Antibody recognition of the trigger factor PPIase domain

The target is the FKBP-type prolyl isomerase (PPIase) domain of trigger factor, a ribosome-associated chaperone, from Chlorobaculum parvum.

Target sequence: GDTLIGDVTKLDADGNAVENGKNENHHFNLEYLPADNPFRMALEGRKAGDSVEVNVEPKEEGGEAIRYRVDVKEVKRLELP

Its binding site combines an exposed loop with neighboring strands and short helices. The binder is an antibody Fv, numbered sequentially along each chain.

Starting design: VH: QVQLQESGPGLVKPSETLSLTCTVSGFSVSNYYLHWVRQAPGKGLEWLGVIDPKERTHYNTPFTSRLTISVDTSKNQFSLKLSSVTAADTAVYYCARTDQTYFGHWGQGTLVTVSS VL: EIVLTQSPDFQSVTPKEKVTITCRASQSIFPLLHWYQQKPDQSPKLLIKHALTLDSGIPSRFSGSGSGTDFTLTINSLEAEDAATYYCQQGFEYPLTFGQGTKLEIK

Modelled complex:
């Protein structure tokens, strides 16, 4: 399985980075991400250099969505058919 | 209203297969991520595995050779089979549903005792 | 596998005190850290989802905080009904894992 390495930044409602909301060099072991992990769908198929916005939508009416940006730095080890 | 209910034998003999069924209502088993979690008496919670809407499964490492999770869409149920049980498998077994990785809905739990 | 270590394992507390329980992850998992309450002979009950968000119907005395690997559950003014065992759980990677639990008892 592939490992994707990227920086995860929490965003406010205006799309600006939140103070202390950045987690650098986050490791996503794509094979092991739960199917309902909101980062999984956003990161499948991405390449180094991509910048991806992840919106975590509430399951309940009236809840607030939480926004993140992932800056993909590296994708290691590709599984081939 | 979302509900999950475990059912199955409360007593299983060593070396036999533990078999449980979770009957759900208020949603379709084919649309959600459905899990089994257990808790040995006096101990913490241990995740066993999941089945997703495409019927793909993922099992916790110690159980990969003994655990099968499956779904029966026609009955709106999913099930657990754990083979070759020992006393260490005595626990309360929960079925549960995640939404974006958190367990918002749990069954009531059923105690399974492994004993001769 | 992501290990979650809770602290303390046990705490005896007086009503109306502020209680803080921590959960440390072996790698960065923010925001996919969730908190549960479990009373004797009951199934776990979700308190806080995605580190910071109170589940519907949970009293406002409960709150969650944290980032990266360090997470905290706070009960701002403890009530007798809060005597229970509390678990953190990560949803970031399989296998899904729980902390070992923190038991709160009332003095």
């Amino acid at each position: 399985g592939d490992t994707l390495i990227g920086d995860v930044t929490k965003l406010d409602a205006d799309g600006n980075a939140v103070e202390n909301g950045k987690n650098e060099n986050h490791h996503f072991n794509l094979e092991y991400l739960p199917a309902d992990n909101p980062f999984r769908m956003a990161l499948e198929g991405r390449k180094a250099g991509d910048s991806v916005e992840v919106n975590v939508e509430p399951k309940e009416e009236g809840g607030e969505a939480i926004r993140y940006r992932v800056d993909v730095k590296e994708v290691k080890r590709l599984e081939l058919p | 209203q979302v509900q999950l209910q475990e059912s199955g034998p409360g007593l299983v003999k060593p070396s036999e297969t533990l078999s449980l069924t979770c009957t759900v209502s208020g949603f379709s088993v084919s649309n959600y991520y459905l899990h089994w979690v257990r808790q040995a008496p006096g101990k913490g919670l241990e995740w066993l595995g999941v089945i997703d809407p495409k019927e793909r499964t993922h099992y916790n490492t110690p159980f990969t050779s003994r655990l099968t999770i499956s779904v029966d869409t026609s009955k709106n149920q999913f099930s657990l089979k754990l083979s070759s049980v020992t006393a260490a498998d005595t626990a309360v077994y929960y079925c549960a549903r995640t939404d974006q990785t958190y367990f918002g809905h749990w069954g009531q739990g059923t105690l399974v005792t492994v004993s001769s | 596998e992501i290990v979650l270590t809770q602290s303390p394992d046990f705490q005896s507390v007086t009503p109306k005190e502020k209680v803080t329980i921590t959960c440390r992850a072996s790698q960065s998992i923010f925001p996919l850290l969730h908190w549960y309450q479990q009373k004797p002979d009951q199934s776990p009950k979700l308190l806080i989802k995605h580190a910071l968000t109170l589940d519907s119907g949970i009293p406002s005395r409960f709150s969650g905080s944290g980032s990266g690997t360090d997470f905290t559950l706070t009960i701002n003014s403890l009530e007798a009904e809060d005597a229970a065992t509390y678990y953190c759980q990560q949803g970031f990677e399989y296998p899904l894992t729980f902390g070992q639990g923190t038991k709160l008892e009332i003095k």

On the target, the loop from Leu33 to Asn37 presents the acidic Asp36, while Val8, His26, Phe28, Phe39, Val56, Ile66 and Tyr68 offer a largely nonpolar surface. All structures and outcomes described here are computed predictions, not experimental measurements.

1. The first mutant carries heavy-chain R56Q in CDR-H2, where the arginine only grazes target Ala35. Predicted binding is essentially unchanged, and the starting design stays. Glutamine finds no lasting partner, which suggests that the position contributes little in this setting.

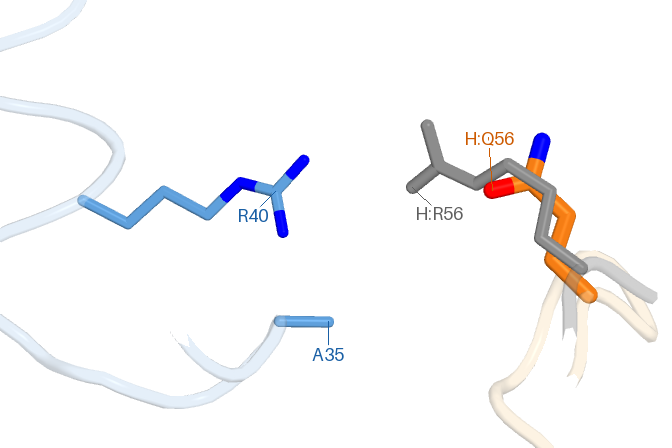
Heavy-chain R56Q near target Ala35 and Arg40, with the old side chain gray, the new one orange and target residues blue. The close-ups each come from a single predicted structure, whose polar contacts are dashed; the text counts only contacts that most of the models share.

2. Light-chain Y94F removes the hydroxyl from a CDR-L3 tyrosine that rests against target Pro34 and shares a backbone-to-backbone hydrogen bond with target Tyr32. The mutant scores far below the starting design and is dropped. It cannot be placed reliably on the target. The hydroxyl appears to matter, although the tyrosine's contacts do not show why.

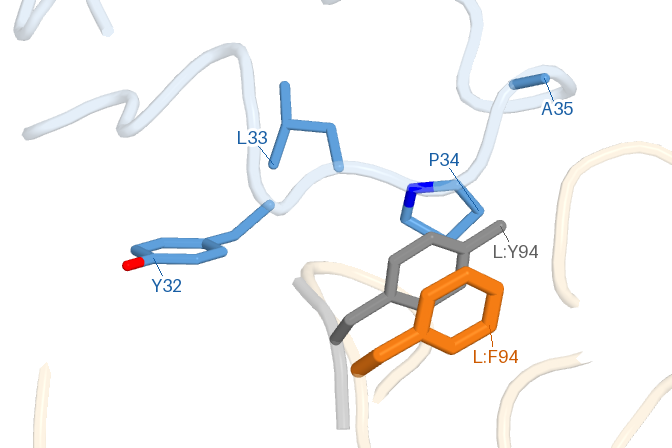
Light-chain Y94F beside target Tyr32, Leu33, Pro34 and Ala35.

3. Heavy-chain T98R replaces a CDR-H3 threonine that hydrogen-bonds to target Asp36. The substitution is expected to reduce affinity greatly, so threonine remains. No dependable bound structure emerges. Arginine complements aspartate in charge, but is probably too long for this space.

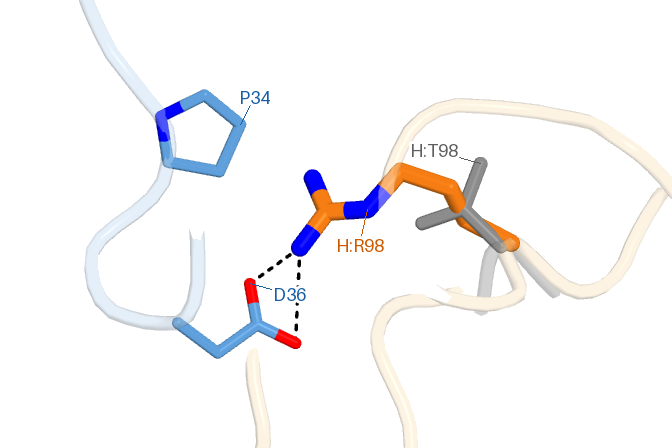
Heavy-chain T98R with target Pro34 and Asp36.

4. This mutant combines heavy-chain Y33N and D52E, in CDR-H1 and CDR-H2, with light-chain I29V in CDR-L1. The tyrosine lies against target Ala35 and Asp36, while the aspartate and isoleucine merely brush target Ala35 and His26, respectively. The combination is predicted to boost binding greatly and becomes the best design so far. Heavy-chain Asn33 now hydrogen-bonds to target Asp36, and heavy-chain Glu52 to the backbone of target Ala35; the valine stays marginal. Heavy-chain Arg56 also gains hydrogen bonds to the backbone of target Glu31 and Leu33. A better polar match to the loop is the likely cause, but no single substitution can be credited.

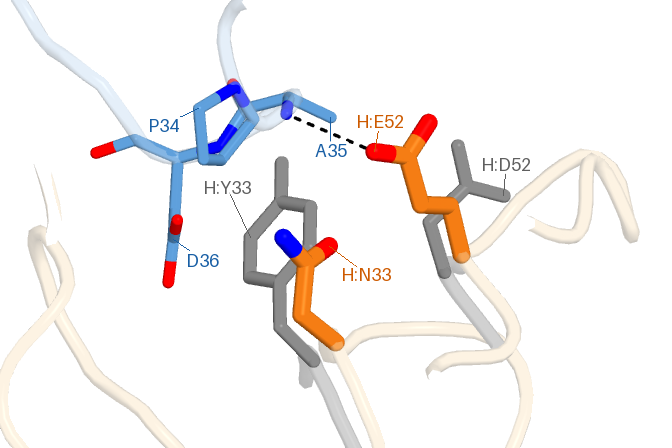
Heavy-chain Y33N and D52E around target Pro34, Ala35 and Asp36.

5. Heavy-chain T98S trims a methyl group from the threonine bonded to target Asp36. The mutant scores above the best design so far and takes its place. Serine preserves the hydrogen bond, and light-chain Leu32 gains contact with target Phe39. A smaller hydroxyl-bearing residue may let the interface settle more comfortably, consistent with arginine's poor showing here.

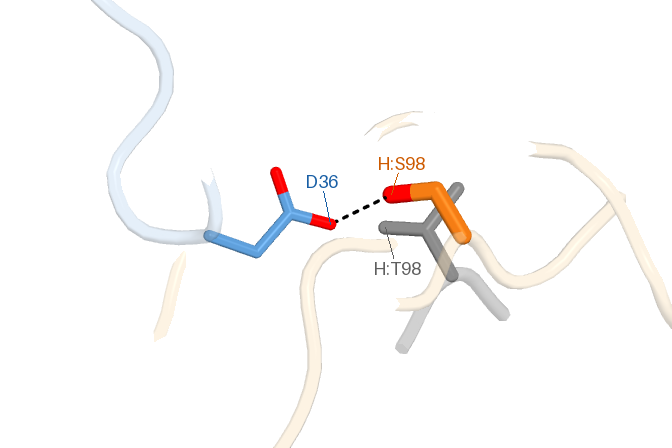
Heavy-chain T98S facing target Asp36.

6. Light-chain L52I alters a CDR-L2 leucine in faint contact with target Lys10. It is predicted to diminish binding and is not kept. Isoleucine meets target Ile66, but backbone hydrogen bonds from heavy-chain Gln100 to target Asp36 and from light-chain Phe30 to target His26 disappear. Branching nearer the backbone may shift the antibody's seating.

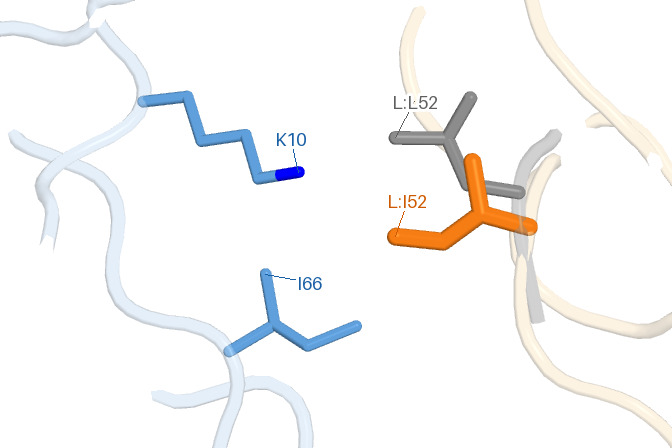
Light-chain L52I with target Lys10 and Ile66.

7. Heavy-chain R56Q returns in the updated design, where the arginine sits near the similarly charged target Arg40. The substitution is expected to reduce affinity, and arginine stays. Glutamine makes no persistent contact. The target backbone bonds seen in mutant 4 suggest that arginine's reach has become useful despite the repulsion, which could explain the contrast with mutant 1.

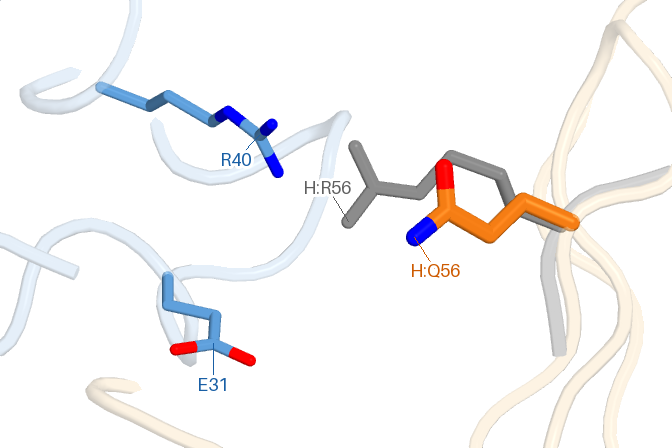
Heavy-chain R56Q near target Glu31 and Arg40.

8. Heavy-chain Q100Y, T101R and H105D change CDR-H3 together. The glutamine and threonine bond through their backbones to target Asp36, and the threonine also nestles against target Pro34 and Asn37; the histidine has no stable partner on the target. This mutant scores far below the best design so far and is discarded. Its bound arrangement is uncertain. Larger side chains may crowd the target loop, though their effects cannot be separated.

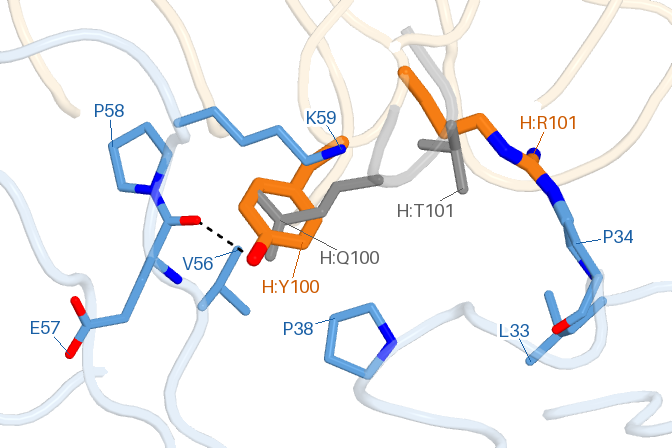
Heavy-chain Q100Y and T101R amid target Leu33, Pro34, Pro38 and Val56 through Lys59.

9. Heavy-chain Q100V changes only the glutamine whose backbone bonds to target Asp36. Valine is predicted to diminish binding and is not retained. It leans on target Pro38, but the backbone bond is lost, as is contact between heavy-chain Thr101 and target Pro34. A β-branched residue plausibly distorts this part of CDR-H3.

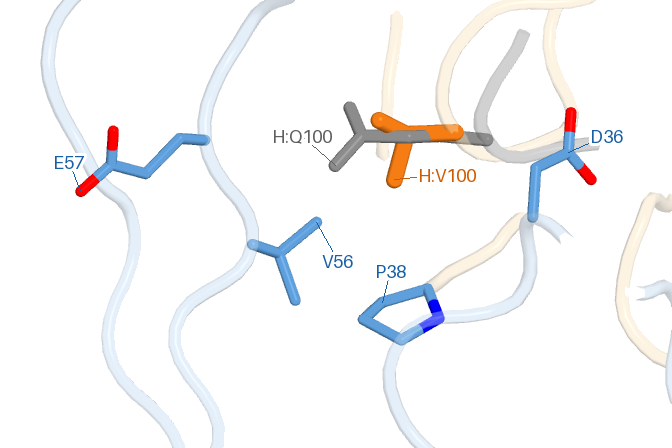
Heavy-chain Q100V with target Asp36, Pro38, Val56 and Glu57.

10. Light-chain F30T replaces a CDR-L1 phenylalanine that contacts target Asn23 and Tyr68 and bonds through its backbone to target His26. The mutant scores about level with the best design so far, which stands. Threonine hydrogen-bonds to target Asn23, perhaps offsetting the lost contacts.

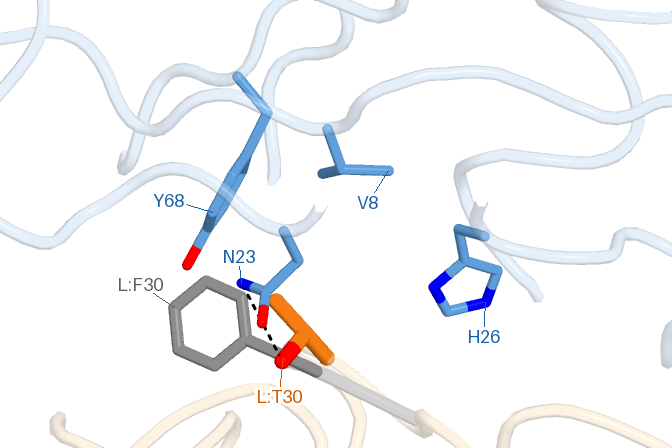
Light-chain F30T among target Val8, Asn23, His26 and Tyr68.

11. Heavy-chain Q100H accompanies light-chain K49N in the framework and E93W in CDR-L3. The glutamine's backbone bonds to target Asp36, the lysine skims target Glu60, and the glutamate hydrogen-bonds to target Asn29 while touching target Tyr32. Together the substitutions are expected to reduce affinity sharply, and none is kept. Histidine retains the backbone bond, asparagine brushes target Ile66, and tryptophan covers target His27, Tyr32 and Leu33. Other light-chain contacts with target His26, Val56 and Tyr68 are lost, so added bulk may displace neighboring loops, but the responsible substitution is unknown.

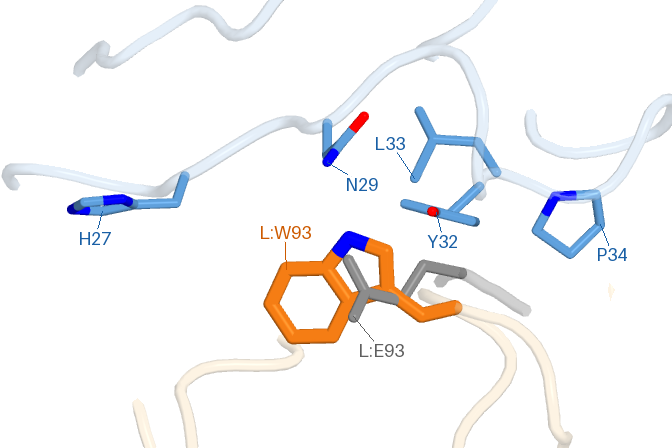
Light-chain E93W beside target His27, Asn29, Tyr32, Leu33 and Pro34.

12. Light-chain Q27S shortens a CDR-L1 glutamine that just reaches target His27. The result scores slightly below the best design so far and is set aside. Serine has no regular target contact, and the backbone bond from light-chain Phe30 to target His26 is lost, suggesting a mild loosening of this edge.

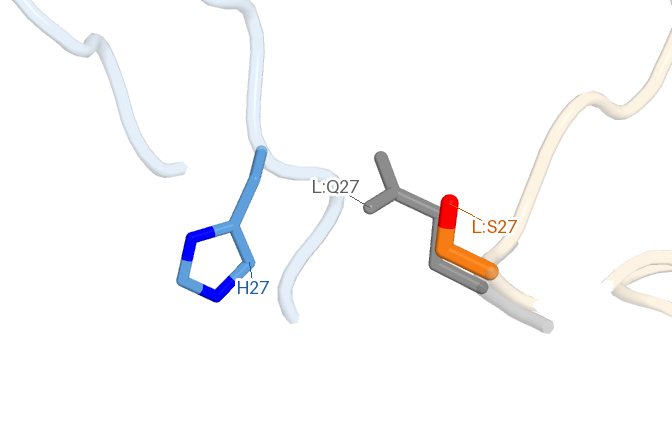
Light-chain Q27S near target His27.

13. Light-chain K49T, F92I and E93M come together. The lysine skims target Glu60, and the glutamate engages target Asn29 and Tyr32. The CDR-L3 phenylalanine lies along target His26, His27 and Phe28, with a backbone bond to target Asn37. Expected affinity hardly moves, and the substitutions are not adopted. Threonine stays clear of the target, isoleucine keeps the Phe28 contact and Asn37 bond, and methionine spans target Phe28, Asn29, Tyr32 and Leu33. New packing may balance what is lost.

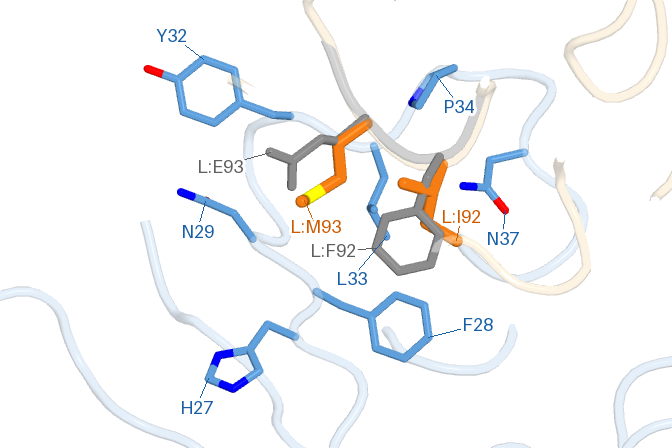
Light-chain F92I and E93M with target His27, Phe28, Asn29, Tyr32, Leu33 and Asn37.

14. Light-chain F30L puts an aliphatic side chain in place of the phenylalanine that meets target Asn23, His26 and Tyr68. It is expected to enhance affinity, and the mutant becomes the best design so far. Leucine settles among target Val8, His26, Phe28 and Phe39, while light-chain Pro31 gains target Val56 and Ile66. It probably fits a hydrophobic recess that suits neither the rigid ring nor the small, polar threonine.

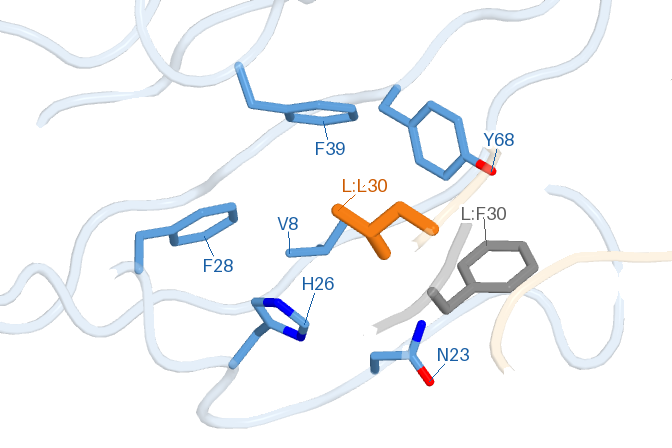
Light-chain F30L among target Val8, Asn23, His26, Phe28, Phe39 and Tyr68.

15. Heavy-chain D99K reverses the charge of a CDR-H3 residue in glancing contact with target Asp36. Predicted binding stays about the same, so aspartate remains. Lysine only grazes target Asp36 and Glu57, and is probably too peripheral for its complementary charge to help.

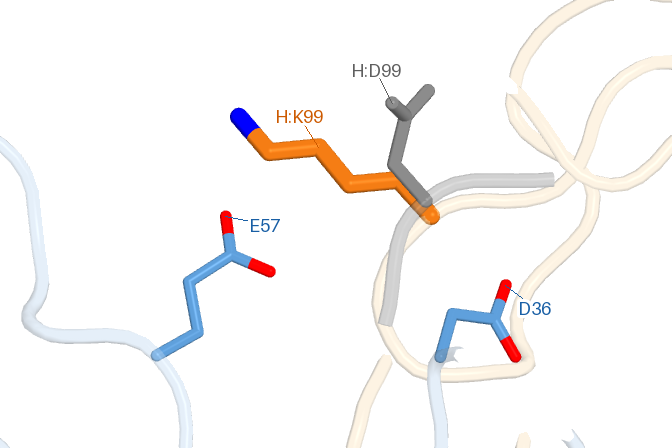
Heavy-chain D99K near target Asp36 and Glu57.

The best design overall is mutant 14, carrying heavy-chain Y33N, D52E and T98S with light-chain I29V and F30L. It scores far above the starting design, and its interface is predicted with confidence.

Final design: VH: QVQLQESGPGLVKPSETLSLTCTVSGFSVSNYNLHWVRQAPGKGLEWLGVIEPKERTHYNTPFTSRLTISVDTSKNQFSLKLSSVTAADTAVYYCARSDQTYFGHWGQGTLVTVSS VL: EIVLTQSPDFQSVTPKEKVTITCRASQSVLPLLHWYQQKPDQSPKLLIKHALTLDSGIPSRFSGSGSGTDFTLTINSLEAEDAATYYCQQGFEYPLTFGQGTKLEIK

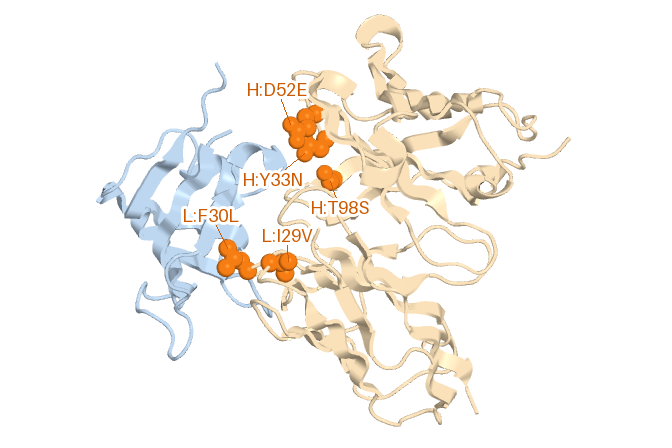
The final complex, with the target pale blue, the binder pale orange and side chains that differ from the start as orange spheres.

The predictions favor a compact polar grip on the target loop. Target Asp36 is held by heavy-chain Asn33, the small Ser98, and the backbones of Gln100 and Thr101. The longer heavy-chain Glu52 and Arg56 reach exposed target backbone nearby, although Asn33 and Glu52 are supported only as part of a combination.

On the nonpolar surface, the predictions favor shape over size. Light-chain Leu30 and Pro31 cover the patch around target Phe39, a hydrophobic residue at light-chain position 92 meets target Phe28, and light-chain position 94 prefers tyrosine with its hydroxyl intact. They disfavor arginine at heavy-chain position 98, valine at heavy-chain position 100, isoleucine at light-chain position 52, and the combinations that add bulk to CDR-H3 or CDR-L3. Opposite charge alone brings no predicted gain near target Asp36.